The target is UPF0146 protein B2G88_15775 from Natronolimnobius baerhuensis, or possibly one domain of it.

Target sequence: MINYLTRFEHVVEIGIGRRTDLAVTLENAGVSVVATDITQREVPAGVEFVEDDIVDPDLAVYADADAIYARNLPPELHRPALEVAREVDTAFYFTTLGGDQPTVPVERKTVQEGTLYVAHDGDEQST

Starting antibody Fv: VH: EVQLVESGGGLVQPGRSLKLSCLASGSSFKGRPIKWIRQAPGKGLEWVASIKKSGKMIYYADTVKGRFTISRDNARNTLYLQMTSLRSEDTALYYCAANLEGFPATMMHFWGPGTVVTVSS VL: EIVLTQSPTTMAASPGEKVTLNCLASSSGGRVTWYQQKSGASPKLWIYGTSFLDSGVPNRFSGSGSGTSYSLAISSMEAEDVATYYCLHRDRDNEITFGAGTKLELK

In silico complex, binder last:
């Protein structure tokens, strides 16, 4: 996952929870990270946090990102997150828990941690 | 491969307006962020404006805010820059530049040859 | 926002010399991109993400830096490296800032 994200200059993490390791690693590599969650979270220095719900988003939070990404994204959030990414013209990357399958069109990438999903519209226009 | 060609430059008086165009060929603009970059004679590069693929996400340099309008027509593979209230400091070669989709904003892979704008009394 | 100061303004180097071009950011900017522009030509993407060479860029080029100090280096100058080099930064608001450029000439 990190290898795909380190090429970007600015990214937004959806639902950071308590797991700040990826955001910190990205910031140390020079990638600007905004972390979001529906609940206020403490984040390390260098990572900016914004409380936001991807189902009822403030689009300004995502508007300037090169990509949005999520770890262990629940299936009910796949479509809402894709819709935000479409509205602000950003790439969307995510992983899932266990046997959960993507509910949106994706390209699959094999990474050290398992499968990284790259969301797209699933038609020729994605070329 | 996309090829970009700017047009619409010329000599204009201060306070007047001018509209630049950038036409893509070979490949579609669709799916690509596109920018206007300018270069004053003997000077460095200056970013002017950016527009993302849908045409909804638009950004301007402070030096042009309120005077310039960027827009795109994806069906015609054309980018526009409407310039108003032109000043002598707007004199420059104006490039359009496009990114590959899914790459950072600073990675402009395709550039046109530019169109010259001269603002002089 | 971030001002990029490139130094020197002009540099001359003989074939085979090591060249270092500097880009100083007014505050910590994370990443810097470099463009090469030859006289009479459009700029070309050269180095992105501070240190990654774009496709087709010769391996004698390298980029480095962190915090506020960044550089582009050429391990052995060649005549085809004569150009003006620009550093570039993008902030979170998608505002893009170029340095003023360093003109590299053959001695």
């Amino acid at each position: 996952m990190i290898n795909y994200l380190t090429r970007f200059e600015h990214v937004v993490e959806i639902g950071i929870g308590r797991r700040t390791d990826l955001a910190v690693t990205l910031e140390n590599a020079g990638v600007s990270v905004v972390a979001t969650d529906i609940t206020q979270r403490e984040v390390p220095a260098g990572v900016e946090f914004v409380e936001d719900d991807i189902v009822d988003p403030d689009l300004a939070v995502y508007a300037d990102a090169d990509a949005i990404y999520a770890r262990n994204l629940p299936p009910e959030l796949h479509r809402p997150a894709l819709e935000v990414a479409r509205e602000v013209d950003t790439a969307f990357y995510f992983t899932t828990l266990g046997g959960d399958q993507p509910t949106v069109p994706v390209e699959r990438k094999t990474v050290q941690e398992g499968t990284l999903y790259v969301a797209h519209d699933g038609d020729e226009q994605s070329t | 491969e996309v090829q970009l060609v700017e047009s619409g430059g010329g000599l204009v008086q201060p306070g007047r307006s001018l509209k630049l165009s950038c036409l893509a060929s070979g490949s579609s603009f669709k799916g690509r962020p596109i920018k206007w970059i300018r270069q004053a004679p003997g000077k460095g590069l200056e970013w002017v404006a950016s527009i993302k693929k849908s045409g909804k996400m638009i950004y301007y340099a402070d030096t042009v805010k309120g005077r310039f309008t960027i827009s795109r027509d994806n069906a015609r593979n054309t980018l526009y820059l409407q310039m108003t209230s032109l000043r002598s400091e707007d004199t420059a070669l104006y490039y359009c530049a496009a990114n590959l989709e899914g790459f950072p904003a600073t990675m402009m892979h395709f550039w046109g040859p530019g169109t010259v704008v001269t603002v002089s009394s | 926002e971030i001002v990029l100061t490139q130094s020197p303004t002009t540099m001359a180097a003989s074939p085979g010399e090591k060249v270092t071009l500097n880009c100083l950011a007014s505050s910590s900017g994370g990443r810097v991109t470099w463009y090469q522009q030859k006289s009479g030509a459009s700029p070309k993407l050269w180095i992105y993400g501070t240190s990654f060479l774009d496709s087709g860029v010769p391996n004698r080029f390298s980029g480095s830096g962190s915090g506020t100090s960044y550089s582009l280096a050429i391990s052995s100058m060649e005549a085809e490296d004569v150009a003006t080099y620009y550093c570039l930064h993008r902030d979170r608001d998608n505002e893009i800032t170029f340095g003023a450029g360093t003109k590299l000439e053959l001695k």

The site is largely loops, including Arg7 to Glu9, Asp64 to Asp66 and Asp89, bordered by helix and strand residues. Numbering is sequential along each chain. Antibody residues are marked VH or VL; unmarked residues are the target's. All structures and outcomes here are model predictions, not measurements. Each design is compared with the template, the best design so far.

## Design 1

Q: What do VH E101I and VL R92Y do?

A: Predicted affinity falls sharply, and no reliable pose emerges. VH Glu101 has no steady contact to lose, whereas VL Arg92 packs against His10, hydrogen-bonds to Ser32 and forms a salt bridge with Glu48. Tyrosine cannot supply that charge, which may contribute.

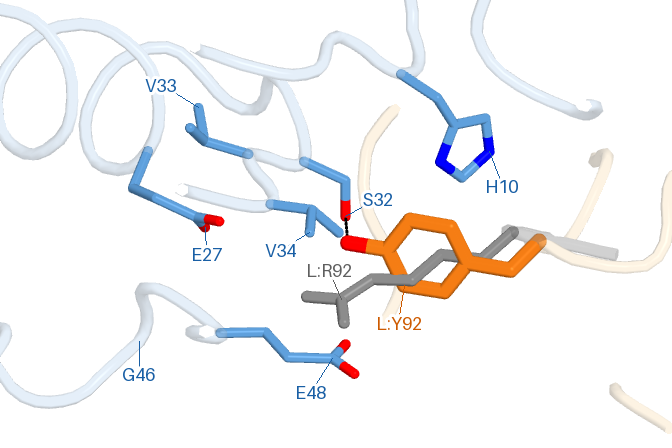
VL R92Y near His10, Ser32 and Glu48, with the old side chain gray, the new one orange and target residues blue. Throughout, dashed lines are the polar contacts of just the one model drawn; some don't hold up in repeat predictions, and the text doesn't count them.

## Design 2

Q: How do VH K52N and VL R31S fare?

A: They are strongly disfavored by the calculation. VH Lys52 hydrogen-bonds to the backbone of Ala63, Ala65 and Val88, and VL Arg31 to that of Thr6 and Ala29. The shorter, neutral replacements may not reach these partners, though the pose is too uncertain to tell.

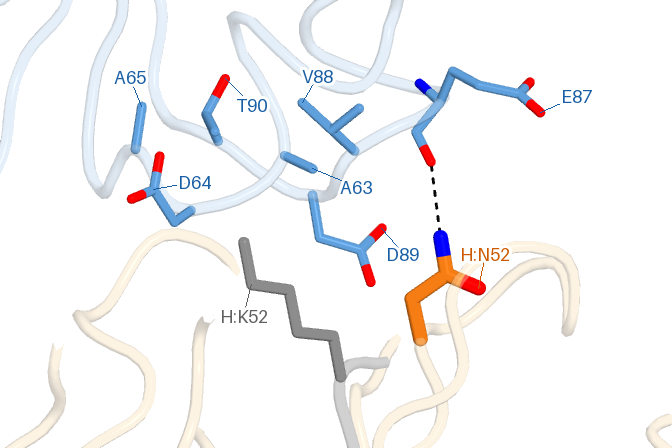
VH K52N near Ala63, Ala65, Val88 and Asp89.

## Design 3

Q: What about VH K52Y with VH T106R?

A: The design is far less likely to bind, by the model, and has no dependable pose. A ring replaces the flexible amine of VH Lys52, and a long side chain replaces VH Thr106, which hydrogen-bonds to Glu9. Either could be a poor fit.

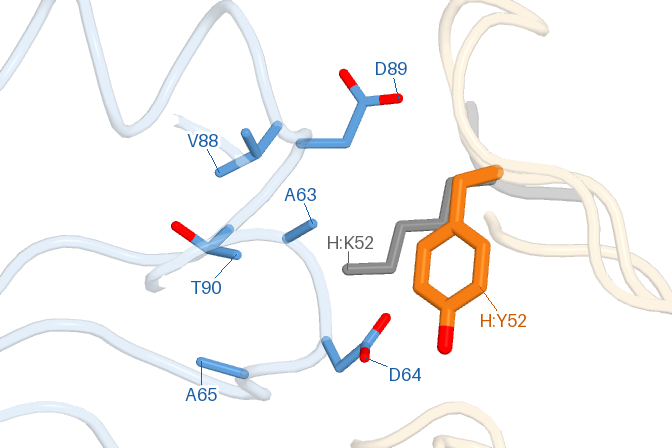
VH K52Y laid onto the template's pose, near Ala63, Ala65 and Val88.

## Design 4

Q: What follows from VH T106F and VL R90N?

A: Predicted affinity is much lower, with no trustworthy placement. VH Phe106 lacks a hydroxyl for Glu9, and VL Asn90 lacks the charge behind arginine's salt bridges to Glu9 and Asp66. This acidic patch probably loses partners from both chains.

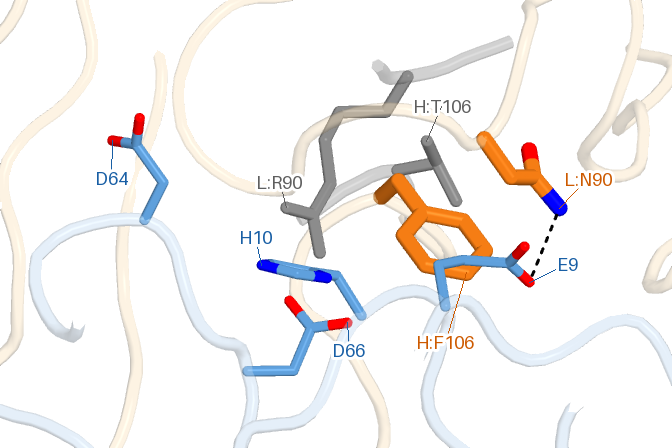
VL R90N and VH T106F near Glu9, Asp64 and Asp66.

## Design 5

Q: How does the model judge VH K52L and VH Y59M?

A: The pair is predicted to be very harmful, leaving the pose unresolved. Neither hydrophobic side chain can reproduce the hydrogen bonds of VH Lys52, or those of VH Tyr59 to Asp64 and the Ala63 backbone. CDR-H2 seems to need polar groups here.

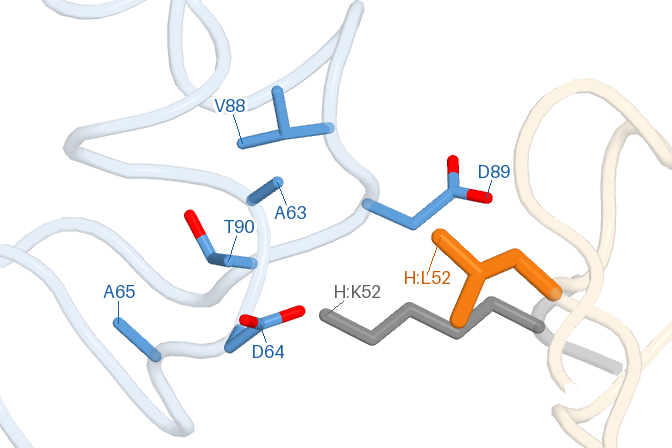
VH K52L superimposed on the template's pose, near Ala63, Ala65 and Val88.

## Design 6

Q: What happens with VH G102P, VH F103R and VL D93E?

A: Predicted affinity falls, and the pose is uncertain. VH Gly102 and VH Phe103 only graze the target around Arg7. Proline may constrain CDR-H3, and the new arginine may repel Arg7. VL D93E retains the negative charge that lies near Asp64 in the template.

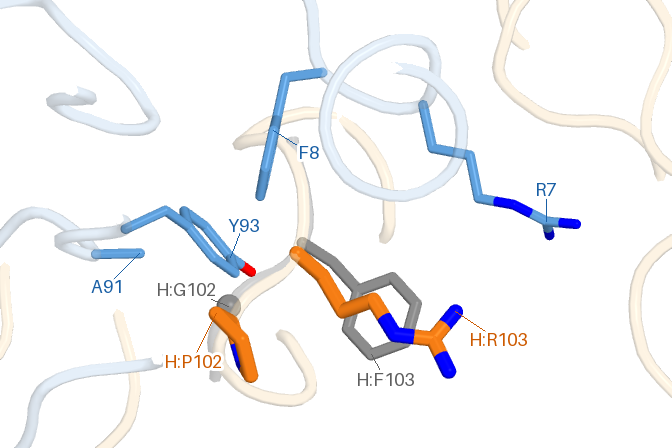
VH G102P and VH F103R near Arg7, Phe8 and Ala91.

## Design 7

Q: And with VH G102D and VH F103E?

A: Predicted affinity rises, and this becomes the template. Glancing contacts turn into definite ones: VH Asp102 packs against Ala91 and hydrogen-bonds through its backbone to Arg7, while VH Glu103 forms a salt bridge with Arg7. Acidic groups plausibly suit this positive spot on an otherwise acidic site.

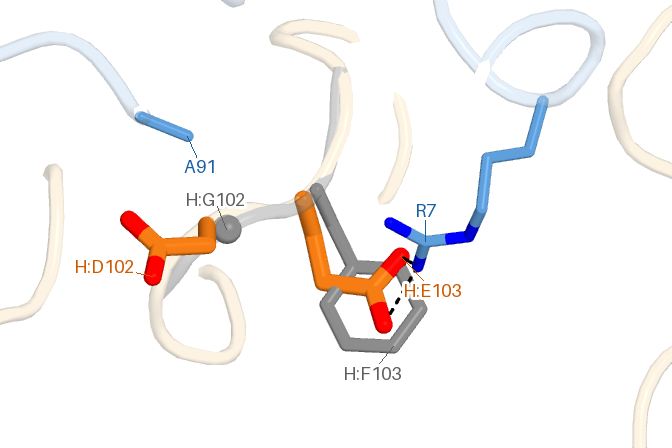
VH G102D and VH F103E near Arg7 and Ala91.

## Design 8

Q: What is the effect of VH A105G and VL R31Q?

A: The design is less likely to bind, by the model. VH position 105 brushes Glu9 and Asp66 either way. VL Gln31 hydrogen-bonds to the backbone of Gly30 instead of Thr6 and Ala29, and VH Asp102 stops packing against Ala91. Which change matters is unclear.

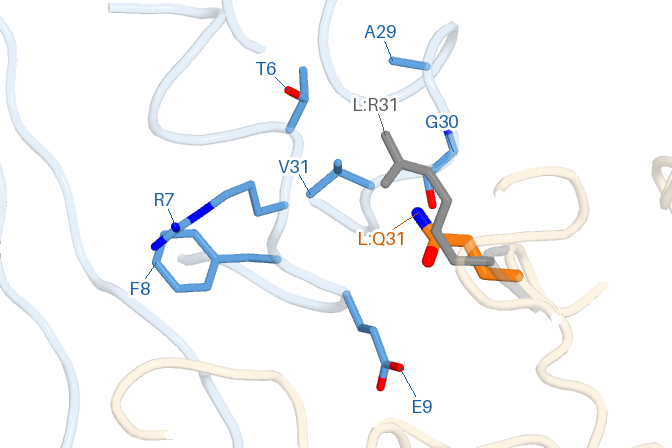
VL R31Q near Thr6, Ala29 and Gly30.

## Design 9

Q: Where do VH E101I and VH P104A lead?

A: They are predicted to be harmless, without a gain, so the template stays. VH Ile101 just skims Asp123, and VH Ala104 packs against Phe8 and Glu9 as proline does, suggesting the ring is dispensable. New hydrogen bonds, from the VH Ala105 backbone to Glu9 and from VL Arg31 to the Phe8 backbone, bring no evident benefit.

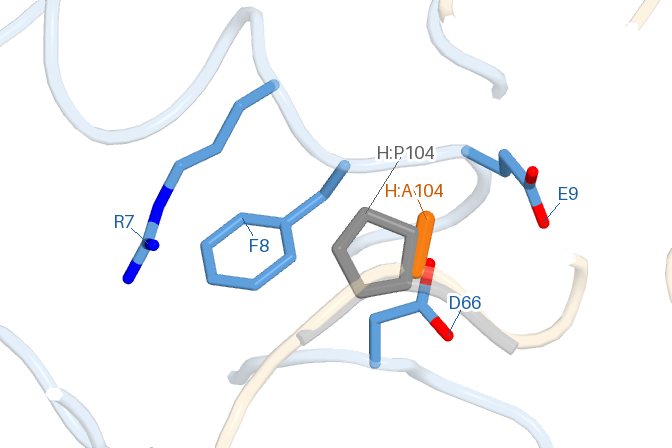
VH P104A near Phe8 and Glu9.

## Design 10

Q: How do VH D102Y and VH P104N compare?

A: Predicted affinity is lower. VH Tyr102 loses the bond to Arg7 and hardly meets Ala91. VH Asn104 hydrogen-bonds to the Arg7 backbone but no longer packs against Glu9. VL gains contacts, yet VH Lys52 loses its bonds to Ala63 and Ala65, so the interface may shift unfavorably.

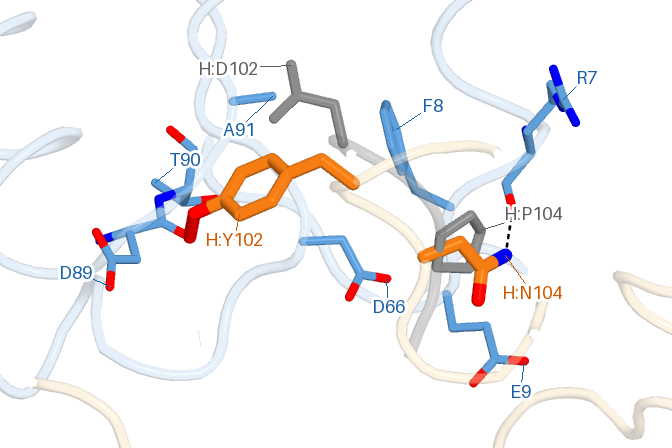
VH P104N and VH D102Y near Arg7, Phe8, Glu9 and Ala91.

## Design 11

Q: What comes of VH M57Y, VH E101I and VH A105G?

A: Predicted affinity is about the same, and none is kept. VH Tyr57 covers Ala63 and Val88 as methionine does, without its Asp89 contact. The other substitutions remain peripheral. Hydrogen bonds from VH Lys52 to Ala65 and VH Tyr59 to Ala63 disappear, apparently at little net cost.

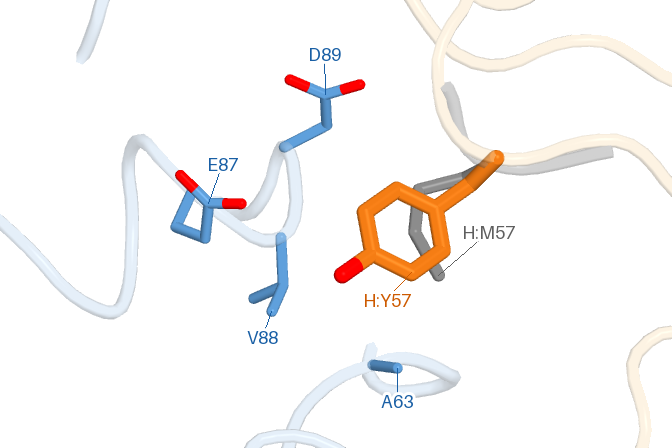
VH M57Y near Ala63, Val88 and Asp89.

## Design 12

Q: What do VL G30S and VL R90K do?

A: They are disfavored by the calculation. VL Ser30 loses only a marginal contact. VL Lys90 keeps the positive charge, but loses the salt bridges to Glu9 and Asp66 and the bond to the Asp64 backbone. Arginine's longer reach and broad guanidinium group probably span these partners better.

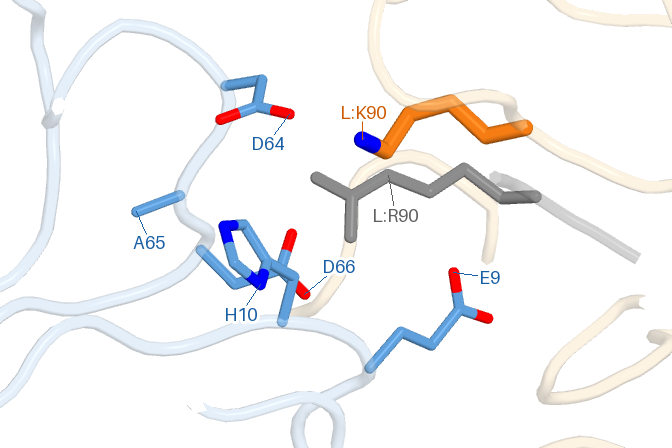
VL R90K near Glu9, Asp64 and Asp66.

## Design 13

Q: How do VH G31N, VH P104A and VH T106S fare?

A: Predicted affinity is higher, and all three enter the template. VH Asn31 makes no steady contact, and VH Ala104 preserves the packing on Phe8 and Glu9. VH Ser106 keeps threonine's hydrogen bond to Glu9 and adds one through its backbone. VL Arg90 now packs against Glu9, and VL Arg31 bonds to the Phe8 backbone. Smaller side chains may let CDR-H3 settle around Glu9, though no substitution is tested alone.

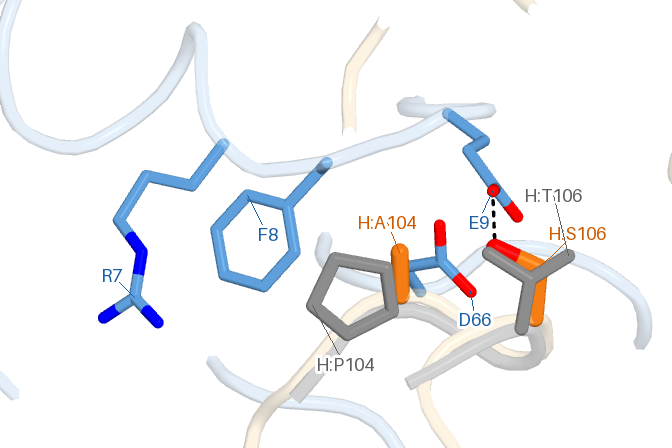
VH P104A and VH T106S near Phe8 and Glu9.

## Design 14

Q: What about VH P33H with VH M57Y?

A: This design is more likely to bind, by the model, and becomes the template. Where proline has no steady contact, VH His33 packs against Asp89 and hydrogen-bonds to its backbone. VH Tyr57 behaves as in design 11, with the same neighboring bonds lost. That makes histidine the likelier contributor, though it is not isolated.

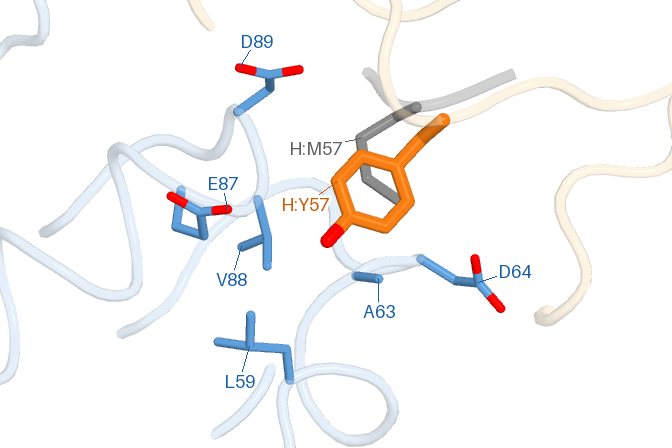
VH M57Y near Ala63 and Val88.

## Design 15

Q: What follows from VH Y57R, VH Y59K and VL R31E?

A: Predicted affinity falls steeply, and no credible pose remains. VH Arg57 puts charge where tyrosine covers nonpolar Ala63 and Val88, and VH Lys59 replaces a ring that packs against and hydrogen-bonds to Asp64. VL Glu31 may be repelled by the backbone carbonyls that arginine engages, or by Glu9.

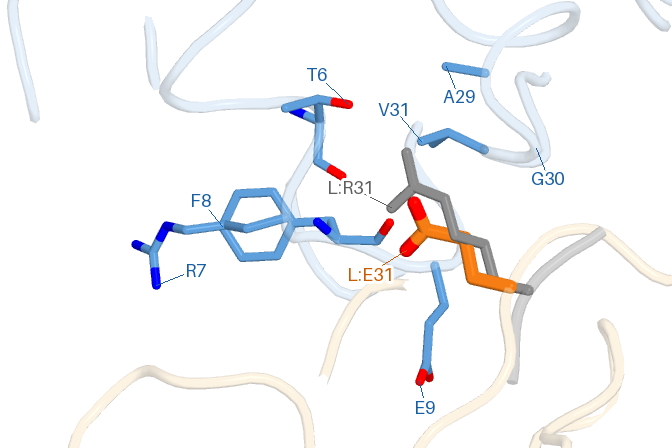
VL R31E placed on the template's pose, near Thr6, Phe8, Glu9 and Ala29.

## Design 16

Q: How does the model judge VH Y57L and VL R31L?

A: Predicted affinity is essentially unchanged, so the template stays. VH Leu57 still covers Ala63 and Val88. VL Leu31 gives up arginine's hydrogen bonds but packs against Glu9 and Gly30. VH Lys52 regains its bond to Ala65, and VH Glu103 its salt bridge to Arg7, which has lapsed in the template. These gains may offset the loss.

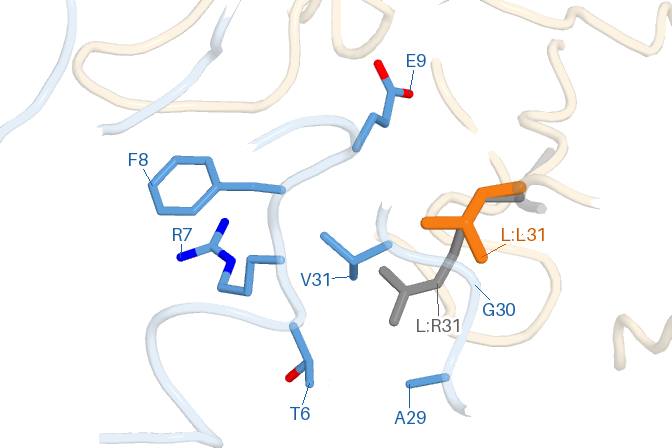
VL R31L near Glu9, Ala29 and Gly30.

## Design 17

Q: What happens with VH K52R and VL R92Y?

A: The pair is predicted to be harmful. VH Arg52 still bonds to the target backbone, at Asp64, Ala65 and Val88, though no longer Ala63. VL Tyr92 keeps only the packing against His10, losing Ser32 and the Glu48 salt bridge. That loss is a plausible cause, consistent with design 1.

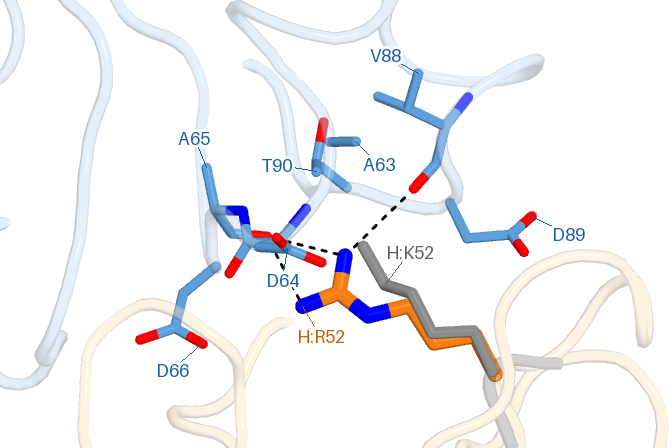
VH K52R near Ala63, Asp64, Ala65 and Val88.

## The resulting design

Q: Which design is best overall?

A: Design 14, with a confidently modelled interface and predicted affinity far higher than at the start. It carries VH G31N, P33H, M57Y, G102D, F103E, P104A and T106S; VL is unchanged.

Final sequence: VH: EVQLVESGGGLVQPGRSLKLSCLASGSSFKNRHIKWIRQAPGKGLEWVASIKKSGKYIYYADTVKGRFTISRDNARNTLYLQMTSLRSEDTALYYCAANLEDEAASMMHFWGPGTVVTVSS VL: EIVLTQSPTTMAASPGEKVTLNCLASSSGGRVTWYQQKSGASPKLWIYGTSFLDSGVPNRFSGSGSGTSYSLAISSMEAEDVATYYCLHRDRDNEITFGAGTKLELK

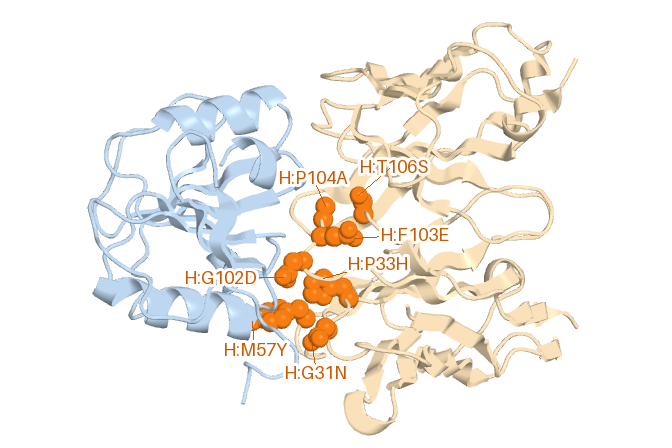
The whole final complex, with the target pale blue, the antibody pale orange and side chains that differ from the start as orange spheres.

Q: What does this target want from a binder?

A: The predictions favor basic side chains against its acids and backbone carbonyls: VL Arg90 at Glu9 and Asp66, VL Arg92 at Glu48, and VH Lys52 beside Ala63 and Val88. VH Lys53 and VH Lys56 add salt bridges to Asp121 and Glu87. Hydrogen-bonding groups complete the polar surface, with VH His33 and VH Ser54 at Asp89, VH Tyr59 at Asp64 and VH Ser106 at Glu9.

Methionine, tyrosine or leucine suits VH 57, over Ala63 and Val88. In CDR-H3, the calculations favor acids at VH 102 and 103 near Arg7, although their bonds to it do not persist in the final model, and small residues at VH 104 and 106.

Substitutions always come in combination, so individual blame is inferred. With that caution, the predictions argue against replacing VH Lys52, VH Tyr59, VL Arg90 or VL Arg92, even with another basic residue, and against bulk at VH 106, charge at VH 57 or an acid at VL 31.